The target is an acyl-CoA thioesterase from Cellvibrionaceae, or possibly one domain of it. The binder, an antibody Fv, is modelled on a site made of several strands and their adjoining loops.

Target sequence: MSIDIITPRFCETDALGHINNVSYAAWLEQGRTGFFTRNAPHKHSPLMLVKLEINYRHESFHGTDVEVHTHLTKLGNSTFTLAQTIFQKQVVVVEAISVLVRFDSQNKRSLPFDDVSRAHWSALLK

Starting design: VH: QVQLVQSGAEVKKPGSSVKVSCKASGGSFSYGFSSWVRQAPGQGLEWMGSILPLQGLTNYAQKFQGRVTITADESTSTAYMELSSLRSEDTAVYYCARPDEVYSYHWGQGTLVTVSS VL: DIQMTQSPSSVSASVGDRVTITCRASQGIRSGLNWYQQKPGKAPKLLIYAISKLSSGVPSRFSGSGSGTDFTLTISSLQPEDFATYYCQQDRRLQTFGQGTKVEIK

Here is the predicted structure of the unmutated complex.
């Protein structure tokens, strides 16, 4: 489980004072960055986001921090599946699923986990 | 609109347990934390813990770790708080509280639990 | 747990008086400071959230201010219905209430 605290900015609000839905994608990206920064080995492959599913559960607002919770739910051959939840105060405002592919940029193809990498990441499965 | 209805008053003996229910109507039961707060006679408010029904995620105040168990039943929109090994100082009104939306907060009517020998 | 210390413990005041209640957190809580009003025999009522924002239906004579660890509730002109106990509460990390401040008729 990784937790990232984000302070909403006024420019992220719509005319009604609610956080616009595009801003949630940016917050989810910050959460994914935090997750991999905390848990990745020193040198790791580039990652490409290939799926983001966002379910909007409640409105959120400028003026109170949000928490982005990120955890690993599945390892594929070359992929991470992350479950992400955004909280504001005592409320779930967003649920999301993110799928990222490990990428070999030299050969322009997906990069399968080796045994060491798979063991490392498997210990974080939730 | 969220309404919270709690179970009735109870009289308990020291050493026993009590389980208080809190039924929510309206609102989004699964997506908001349900909290339990108690108030002994003439005393202040004391947060005991919370549950997020969506995830079964519980948080407890350090003082109540090991004695309090908070659960939720999504099918009935009901939260429960169980306090074990009761003592006379556990005599209090027990409130449930939860949000409907981010900046709202609604309280149940309170449940008096009296612990006496 | 984050400790919340309220002062004074009680205030004796007359209708029309300005009343100030302070609250100190043991560590920074950013915008996670709320104020509640409670009358005898009743559940608490949310008055102010996020330091300074009035809950729905709360009169403008109530105001909140502060930052970091130090926060203030002000009632600019006390009314008869304002005689109650007031609690600060942090919700930055779990929840913690202050000890309460009883506002009484002088």
């Amino acid at each position: 489980m990784s937790i990232d605290i984000i302070t909403p900015r006024f420019c992220e609000t719509d005319a009604l004072g609610h956080i616009n839905n595009v801003s949630y994608a940016a917050w989810l990206e910050q959460g994914r960055t935090g997750f991999f920064t905390r848990n990745a080995p020193h040198k790791h492959s580039p990652l490409m986001l290939v799926k983001l599913e966002i379910n909007y559960r409640h409105e959120s607002f400028h003026g109170t921090d949000v928490e982005v919770h990120t955890h690993l739910t599945k390892l594929g051959n070359s992929t991470f599946t992350l479950a992400q939840t955004i909280f504001q105060k005592q409320v779930v405002v967003v649920e999301a699923i993110s799928v990222l592919v490990r990428f070999d940029s030299q050969n322009k193809r997906s990069l399968p986990f080796d045994d060491v990498s798979r063991a490392h990441w498997s210990a974080l499965l939730k | 609109q969220v309404q919270l209805v709690q179970s009735g008053a109870e009289v308990k003996k020291p050493g026993s347990s009590v389980k208080v229910s809190c039924k929510a109507s309206g609102g989004s039961f699964s997506y908001g934390f349900s909290s339990w707060v108690r108030q002994a006679p003439g005393q202040g408010l004391e947060w005991m813990g919370s549950i997020l029904p969506l995830q079964g995620l519980t948080n407890y105040a350090q003082k109540f770790q090991g004695r309090v168990t908070i659960t939720a039943d999504e099918s009935t929109s009901t939260a429960y708080m169980e306090l074990s090994s009761l003592r006379s100082e556990d005599t209090a009104v027990y409130y449930c509280a939860r949000p409907d939306e981010v900046y709202s907060y609604h309280w149940g009517q309170g449940t008096l639990v009296t612990v006496s020998s | 747990d984050i400790q919340m210390t309220q002062s004074p413990s009680s205030v004796s005041a007359s209708v029309g008086d300005r009343v100030t209640i302070t609250c100190r957190a043991s560590q920074g809580i950013r915008s996670g400071l709320n104020w509640y009003q409670q009358k005898p025999g009743k559940a608490p009522k949310l008055l102010i959230y996020a330091i300074s924002k009035l809950s729905s239906g709360v009169p403008s004579r109530f105001s909140g201010s502060g930052s970091g660890t130090d926060f203030t509730l002000t009632i600019s002109s006390l009314q008869p219905e304002d005689f109650a106990t007031y609690y600060c509460q942090q919700d930055r990390r779990l929840q913690t209430f202050g000890q309460g401040t009883k506002v009484e008729i002088k």

Numbering runs sequentially along each chain rather than by an antibody scheme. The site offers a hydrophobic surface (Phe61, Phe87, Val91, Val92), a polar turn (Lys89, Gln90) and a loop running from Arg57 to Asp65. All structures and outcomes here come from computation, and no affinity has been measured. Each candidate is compared with the working design, the best so far, and its edits are discarded unless stated otherwise.

## Candidate 1

Three edits come together: heavy-chain tyrosine 31 to leucine and phenylalanine 33 to tryptophan in CDR-H1, and light-chain tyrosine 49 to glutamine in the framework. Tyr31 rests against target Arg57, His58 and Val92, Phe33 meets target Phe87 and Gln90, and Tyr49 has no stable contact.

The calculation strongly disfavors the set. It yields no reliable pose, so contacts cannot explain the result.

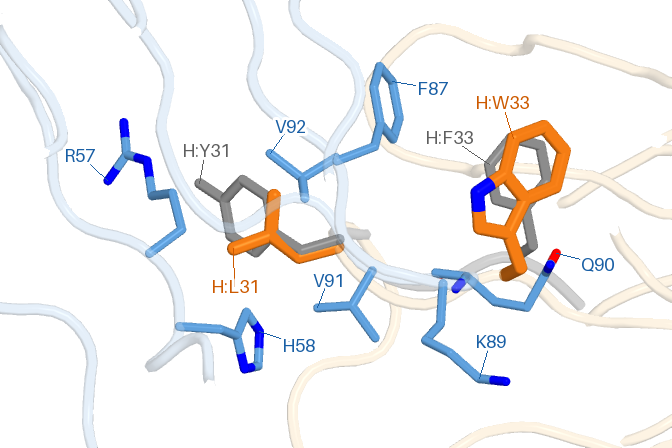
Heavy-chain tyrosine 31 to leucine and phenylalanine 33 to tryptophan are overlaid on the earlier pose, with old side chains gray, new ones orange and target residues, including Arg57, Phe87 and Val92, blue. Dashes in these pictures mark polar contacts in a single prediction; the text follows the consensus of the predictions, so the two can differ.

## Candidate 2

Heavy-chain phenylalanine 33 to tryptophan is tried alone. Besides touching target Phe87 and Gln90, Phe33 shares a backbone hydrogen bond with the latter.

The edit is expected to hurt. Tryptophan keeps the interactions with target Gln90 but loses Phe87, suggesting that the larger ring fits poorly there.

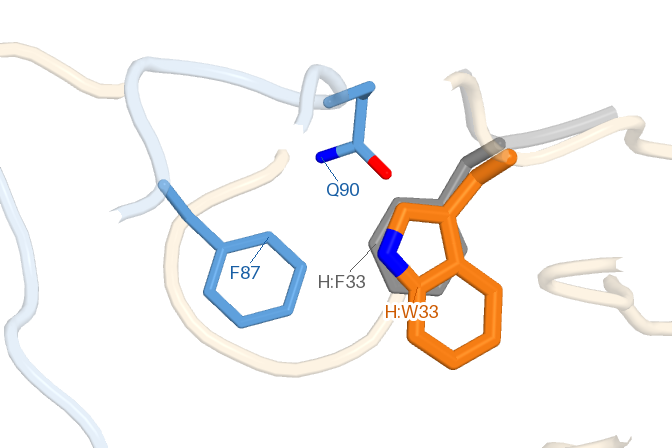
Heavy-chain phenylalanine 33 to tryptophan, beside target Phe87 and Gln90.

## Candidate 3

In CDR-H2, heavy-chain glutamine 55 to leucine replaces a hydrogen-bond partner of target Thr85.

This is disfavored. Leucine only grazes target Phe87, probably too little to repay the lost bond.

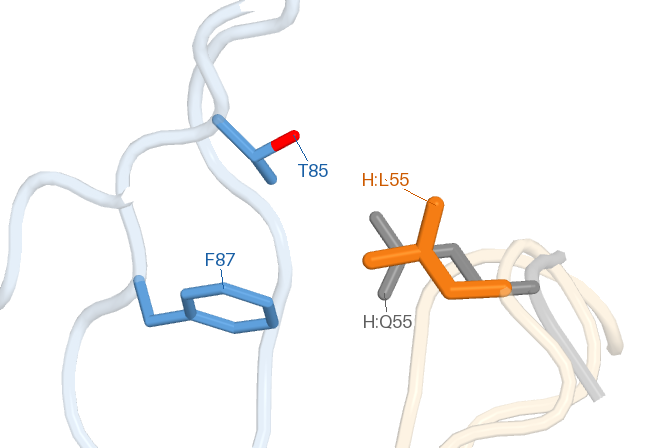
Heavy-chain glutamine 55 to leucine, with target Thr85 and Phe87.

## Candidate 4

The heavy-chain edits are serine 30 to arginine and serine 35 to asparagine in CDR-H1, with leucine 57 to arginine in CDR-H2. None of the old residues touches the target consistently.

The calculation favors the combination, and all three enter the working design. Heavy-chain Asn35 hydrogen-bonds to target Gln90, heavy-chain Arg57 brushes target His69, and heavy-chain Arg30 finds no steady partner. Asparagine's longer reach is a plausible contributor, though its effect is not isolated.

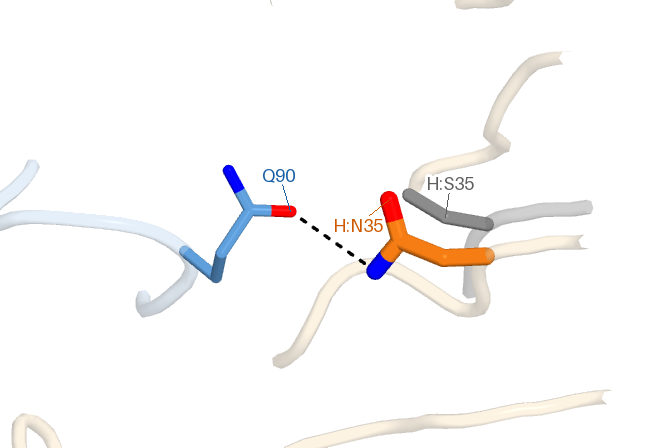
Heavy-chain serine 35 to asparagine, beside target Gln90.

## Candidate 5

Heavy-chain tyrosine 31 to leucine is now the only edit. In the working design, the tyrosine lies against target Arg57 and Val92 and hydrogen-bonds to that arginine.

Leucine is expected to hurt. It preserves the packing and a backbone bond to target Val92, but cannot make the hydroxyl's bond. Heavy-chain Ser28 also loses target His58, and heavy-chain Arg30 comes near target Arg57. Lost polar contacts and charge repulsion may both matter.

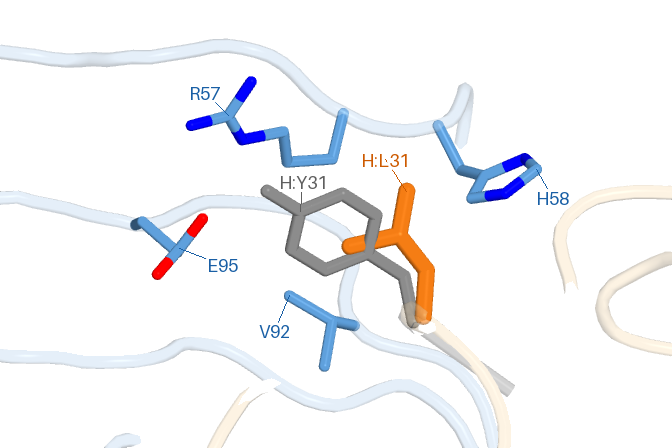
Heavy-chain tyrosine 31 to leucine, among target Arg57, His58, Val92 and Glu95.

## Candidate 6

Heavy-chain tyrosine 31 to phenylalanine accompanies two CDR-H3 edits, proline 99 to asparagine and glutamate 101 to leucine. Tyr31 bonds to target Arg57, Pro99 sits against target Gln90 and Val91, and Glu101 skims target His58 and Val91.

Together they are expected to hurt considerably. Heavy-chain Phe31 packs without the side-chain bond, Asn99 retains only target Val91, and Leu101 has no lasting contact. Heavy-chain Ser28 and Tyr103 lose hydrogen bonds too, so the cost may be spread across both loops.

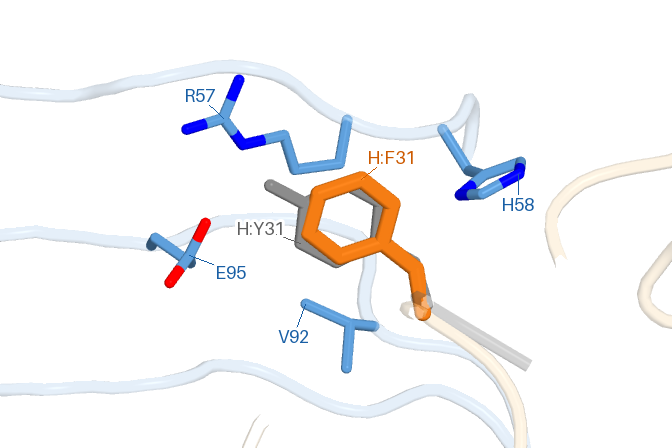
Heavy-chain tyrosine 31 to phenylalanine, with target Arg57, His58, Val92 and Glu95.

## Candidate 7

Heavy-chain phenylalanine 33 to methionine and valine 102 to isoleucine (CDR-H3) join light-chain arginine 92 to tyrosine (CDR-L3). Phe33 contacts target Phe87 and Gln90, Val102 nestles among target Phe61, Gln88, Lys89 and Val91, and Arg92 forms a salt bridge with target Asp65.

The calculation disfavors this candidate. Methionine loses target Phe87, isoleucine loses target Val91, and tyrosine trades the salt bridge for faint contacts with target Ile5 and Glu67. Any of these could contribute.

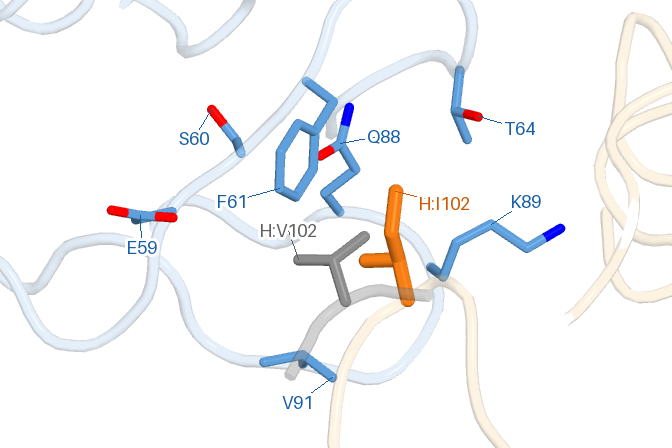
Heavy-chain valine 102 to isoleucine, among target Phe61, Gln88, Lys89 and Val91.

## Candidate 8

Heavy-chain proline 99 to leucine replaces the ring lying against target Gln90 and Val91.

The edit is disfavored. Leucine contacts target Lys89 instead, while heavy-chain Val102 loses target Phe61, Gln88 and Lys89. Proline's constrained backbone may hold CDR-H3 in a shape that seats the valine.

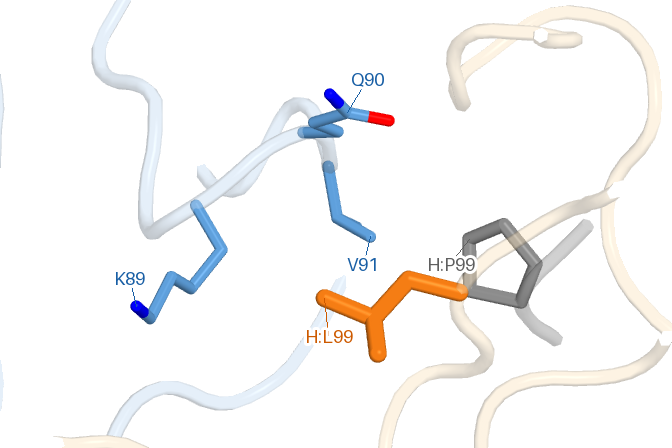
Heavy-chain proline 99 to leucine, beside target Lys89, Gln90 and Val91.

## Candidate 9

Light-chain tyrosine 49 to glutamine is tried by itself, at a framework position with no persistent target contact.

It is expected to help and is carried forward. Glutamine just reaches target Lys89, while heavy-chain Tyr103 stops packing against that lysine. These contacts do not clearly explain the gain.

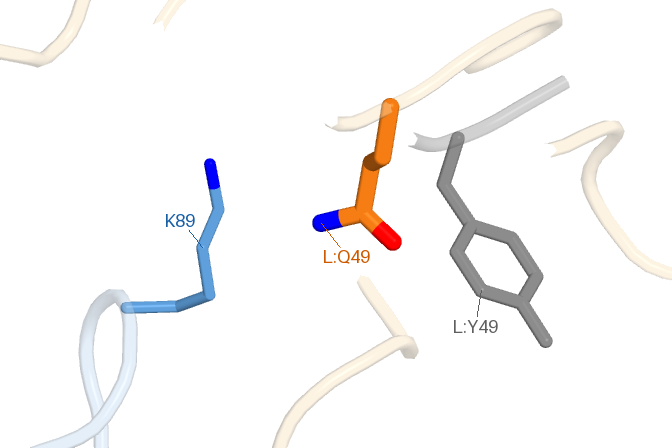
Light-chain tyrosine 49 to glutamine, near target Lys89.

## Candidate 10

In CDR-L3, light-chain aspartate 91 to serine changes the salt-bridge partner of target Lys89.

Serine is disfavored by the calculation. It has no stable target contact, and several heavy-chain contacts rearrange. Leaving the lysine without its countercharge is the likely cost.

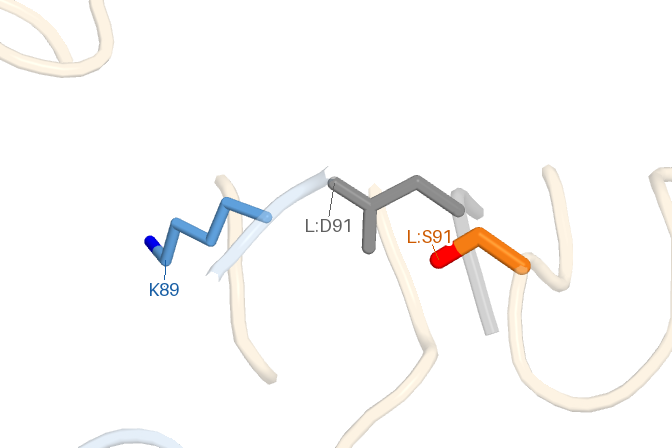
Light-chain aspartate 91 to serine, with target Lys89.

## Candidate 11

The edits are heavy-chain leucine 52 to phenylalanine (CDR-H2) and tyrosine 103 to arginine (CDR-H3), plus light-chain arginine 92 to glycine. Leu52 covers target Phe87 and Val92, Tyr103 touches target Phe61 and bonds to Thr64, and Arg92 now only grazes target Ile5 and Asp65.

This set is strongly disfavored. Phenylalanine keeps leucine's partners, and glycine has none. Arginine loses target Thr64 but gains packing and hydrogen bonds, including bonds to target Gln88 and the Glu59 backbone. Heavy-chain Leu54 loses target Val92 and Glu95, perhaps displaced by the new ring. The added contacts apparently fail to offset the losses.

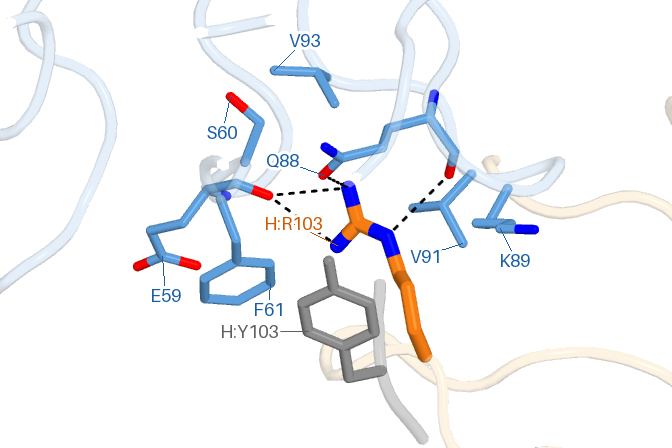
Heavy-chain tyrosine 103 to arginine, among target Glu59, Phe61, Gln88, Lys89 and Val91.

## Candidate 12

Heavy-chain glutamate 101 to lysine reverses the charge of a residue in glancing contact with target His58 and Val91.

The calculation favors lysine, which joins the working design. Its contacts remain marginal, but heavy-chain Gln55 regains its bond to target Thr85, and heavy-chain Tyr103 again meets target Lys89. A positive charge may better suit the loop carrying target Glu59, although no salt bridge appears.

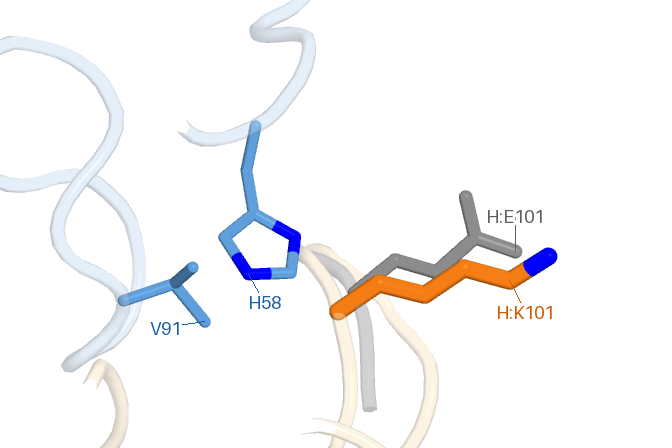
Heavy-chain glutamate 101 to lysine, near target His58 and Val91.

## Candidate 13

Light-chain alanine 50 to phenylalanine enlarges a CDR-L2 residue that lightly touches target Gly63, Thr64 and Lys89.

This is expected to hurt. The ring settles against target Thr64, while heavy-chain Tyr103 loses its bond to that threonine and its packing with target Lys89. New hydrogen bonds form elsewhere, but the bulk seems to crowd CDR-H3.

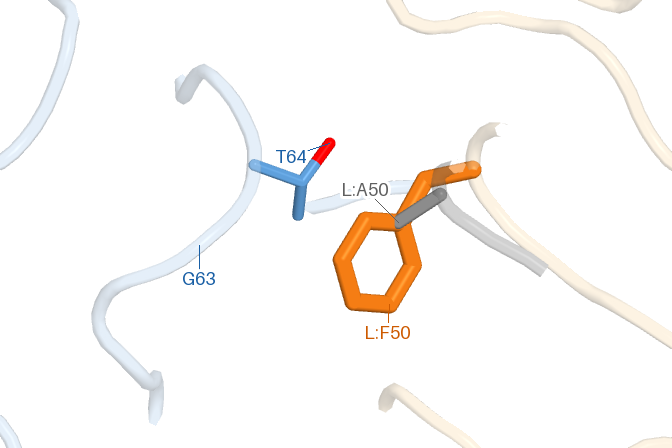
Light-chain alanine 50 to phenylalanine, beside target Gly63 and Thr64.

## Candidate 14

Heavy-chain lysine 101 to arginine and tyrosine 105 to isoleucine (CDR-H3) come with light-chain serine 31 to arginine (CDR-L1). The old contacts are all faint: Lys101 with target His58 and Val91, Tyr105 with target Gln90, and Ser31 with target Gly63 through Asp65.

The trio is disfavored. Heavy-chain Arg101 keeps the faint contacts, Ile105 has none, and light-chain Arg31 bonds to the backbone of target Gly63. Light-chain Asn34 loses its bond to target Lys89, a possible cost that cannot be traced to one edit.

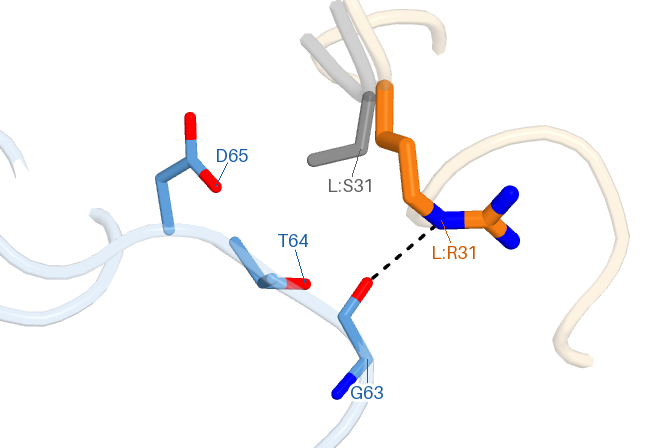
Light-chain serine 31 to arginine, with target Gly63, Thr64 and Asp65.

## Candidate 15

Light-chain arginine 30 to asparagine alters a CDR-L1 residue that hydrogen-bonds to target Thr7 and forms a salt bridge with target Asp65.

The calculation is essentially indifferent, and arginine stays. Asparagine hydrogen-bonds to target Asp65, and light-chain Ser31 gains a bond to the target Gly63 backbone, which together may compensate.

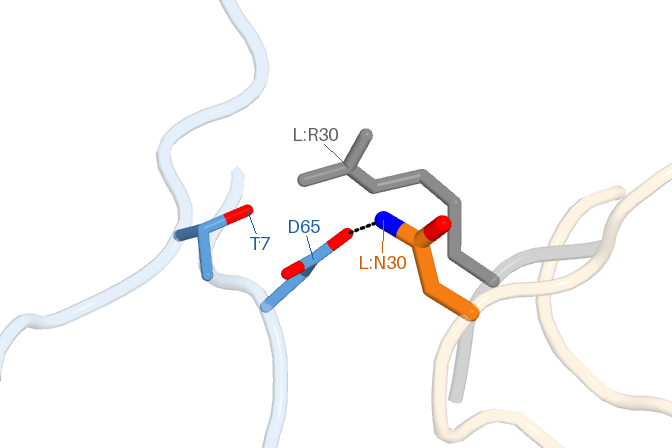
Light-chain arginine 30 to asparagine, beside target Thr7 and Asp65.

## Candidate 16

Heavy-chain phenylalanine 33 to valine and tyrosine 103 to arginine are combined with light-chain glutamine 95 to proline (CDR-L3). Phe33 meets target Phe87 and Gln90, Tyr103 engages target Phe61, Thr64 and Lys89, and Gln95 brushes target Gln90.

The edits are expected to hurt greatly. Valine loses target Phe87, arginine retains only target Phe61, and proline still brushes target Gln90. Removing both aromatic side chains is a likely cause, though their shares are unknown.

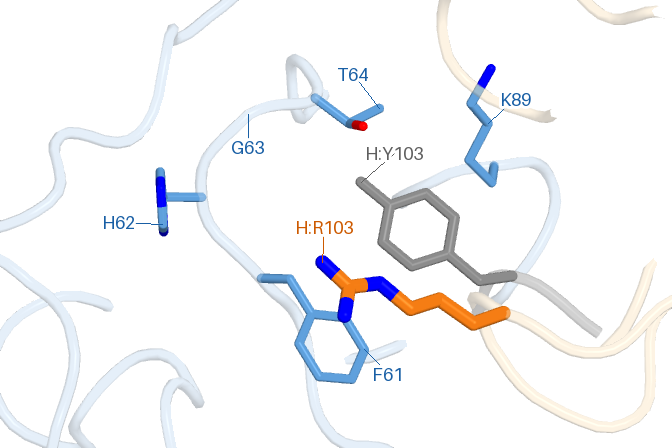
Heavy-chain tyrosine 103 to arginine, with target Phe61, Thr64 and Lys89.

## Candidate 17

Heavy-chain glycine 32 to asparagine adds a side chain in CDR-H1, where glycine just touches target Gln90.

The calculation disfavors it. Asparagine gains packing against target Val91, which does not explain the result. The loop may need glycine's backbone freedom.

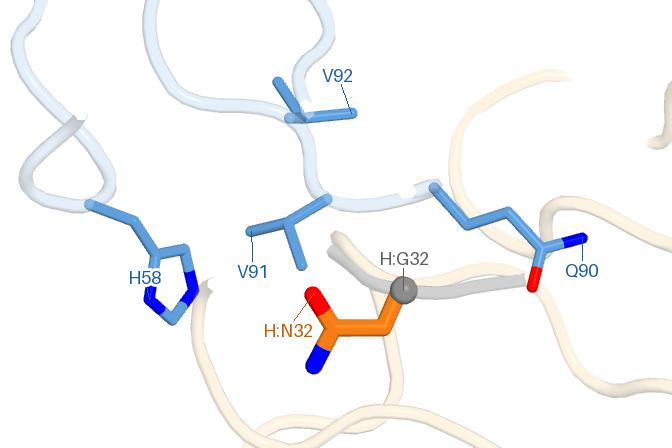
Heavy-chain glycine 32 to asparagine, among target His58, Gln90, Val91 and Val92.

## The resulting design

Candidate 12 is the best overall, strongly favored over the start and with a confidently predicted interface. It carries heavy-chain serine 30 to arginine, serine 35 to asparagine, leucine 57 to arginine and glutamate 101 to lysine, plus light-chain tyrosine 49 to glutamine.

Final design: VH: QVQLVQSGAEVKKPGSSVKVSCKASGGSFRYGFSNWVRQAPGQGLEWMGSILPLQGRTNYAQKFQGRVTITADESTSTAYMELSSLRSEDTAVYYCARPDKVYSYHWGQGTLVTVSS VL: DIQMTQSPSSVSASVGDRVTITCRASQGIRSGLNWYQQKPGKAPKLLIQAISKLSSGVPSRFSGSGSGTDFTLTISSLQPEDFATYYCQQDRRLQTFGQGTKVEIK

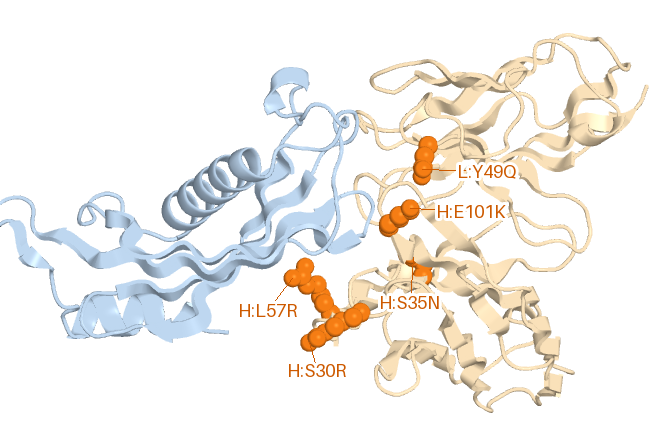
The whole final complex has the target in pale blue, the binder in pale orange and the side chains that differ from the start as orange spheres.

## What the predictions favor

The predictions favor preserving the hydrophobic fit: heavy-chain Phe33 and Leu52 against target Phe87, heavy-chain Leu54 against target Val92, and the compact heavy-chain Pro99 and Val102 around target Val91. Heavy-chain Tyr31 and Phe33 also pair their backbones with target Val92 and Gln90. Tyrosine suits heavy-chain 31 and probably 103, combining packing with hydrogen bonds to target Arg57 and Thr64.

Polar target residues are best served by matching partners: light-chain Asp91 and Asn34 for Lys89, heavy-chain Asn35 for Gln90, and heavy-chain Gln55 for Thr85. Target Asp65 accepts either arginine or asparagine at light-chain 30.

The predicted gains all come from positions with little or no previous contact, including lysine at heavy-chain 101 and glutamine at light-chain 49. Such positions are not all free, since larger residues at heavy-chain 32 and light-chain 50 are disfavored. The calculation also weighs against giving up contact with target Phe87, replacing the CDR-H3 proline, removing the acid beside target Lys89, or exchanging an established hydrogen-bonding side chain for leucine.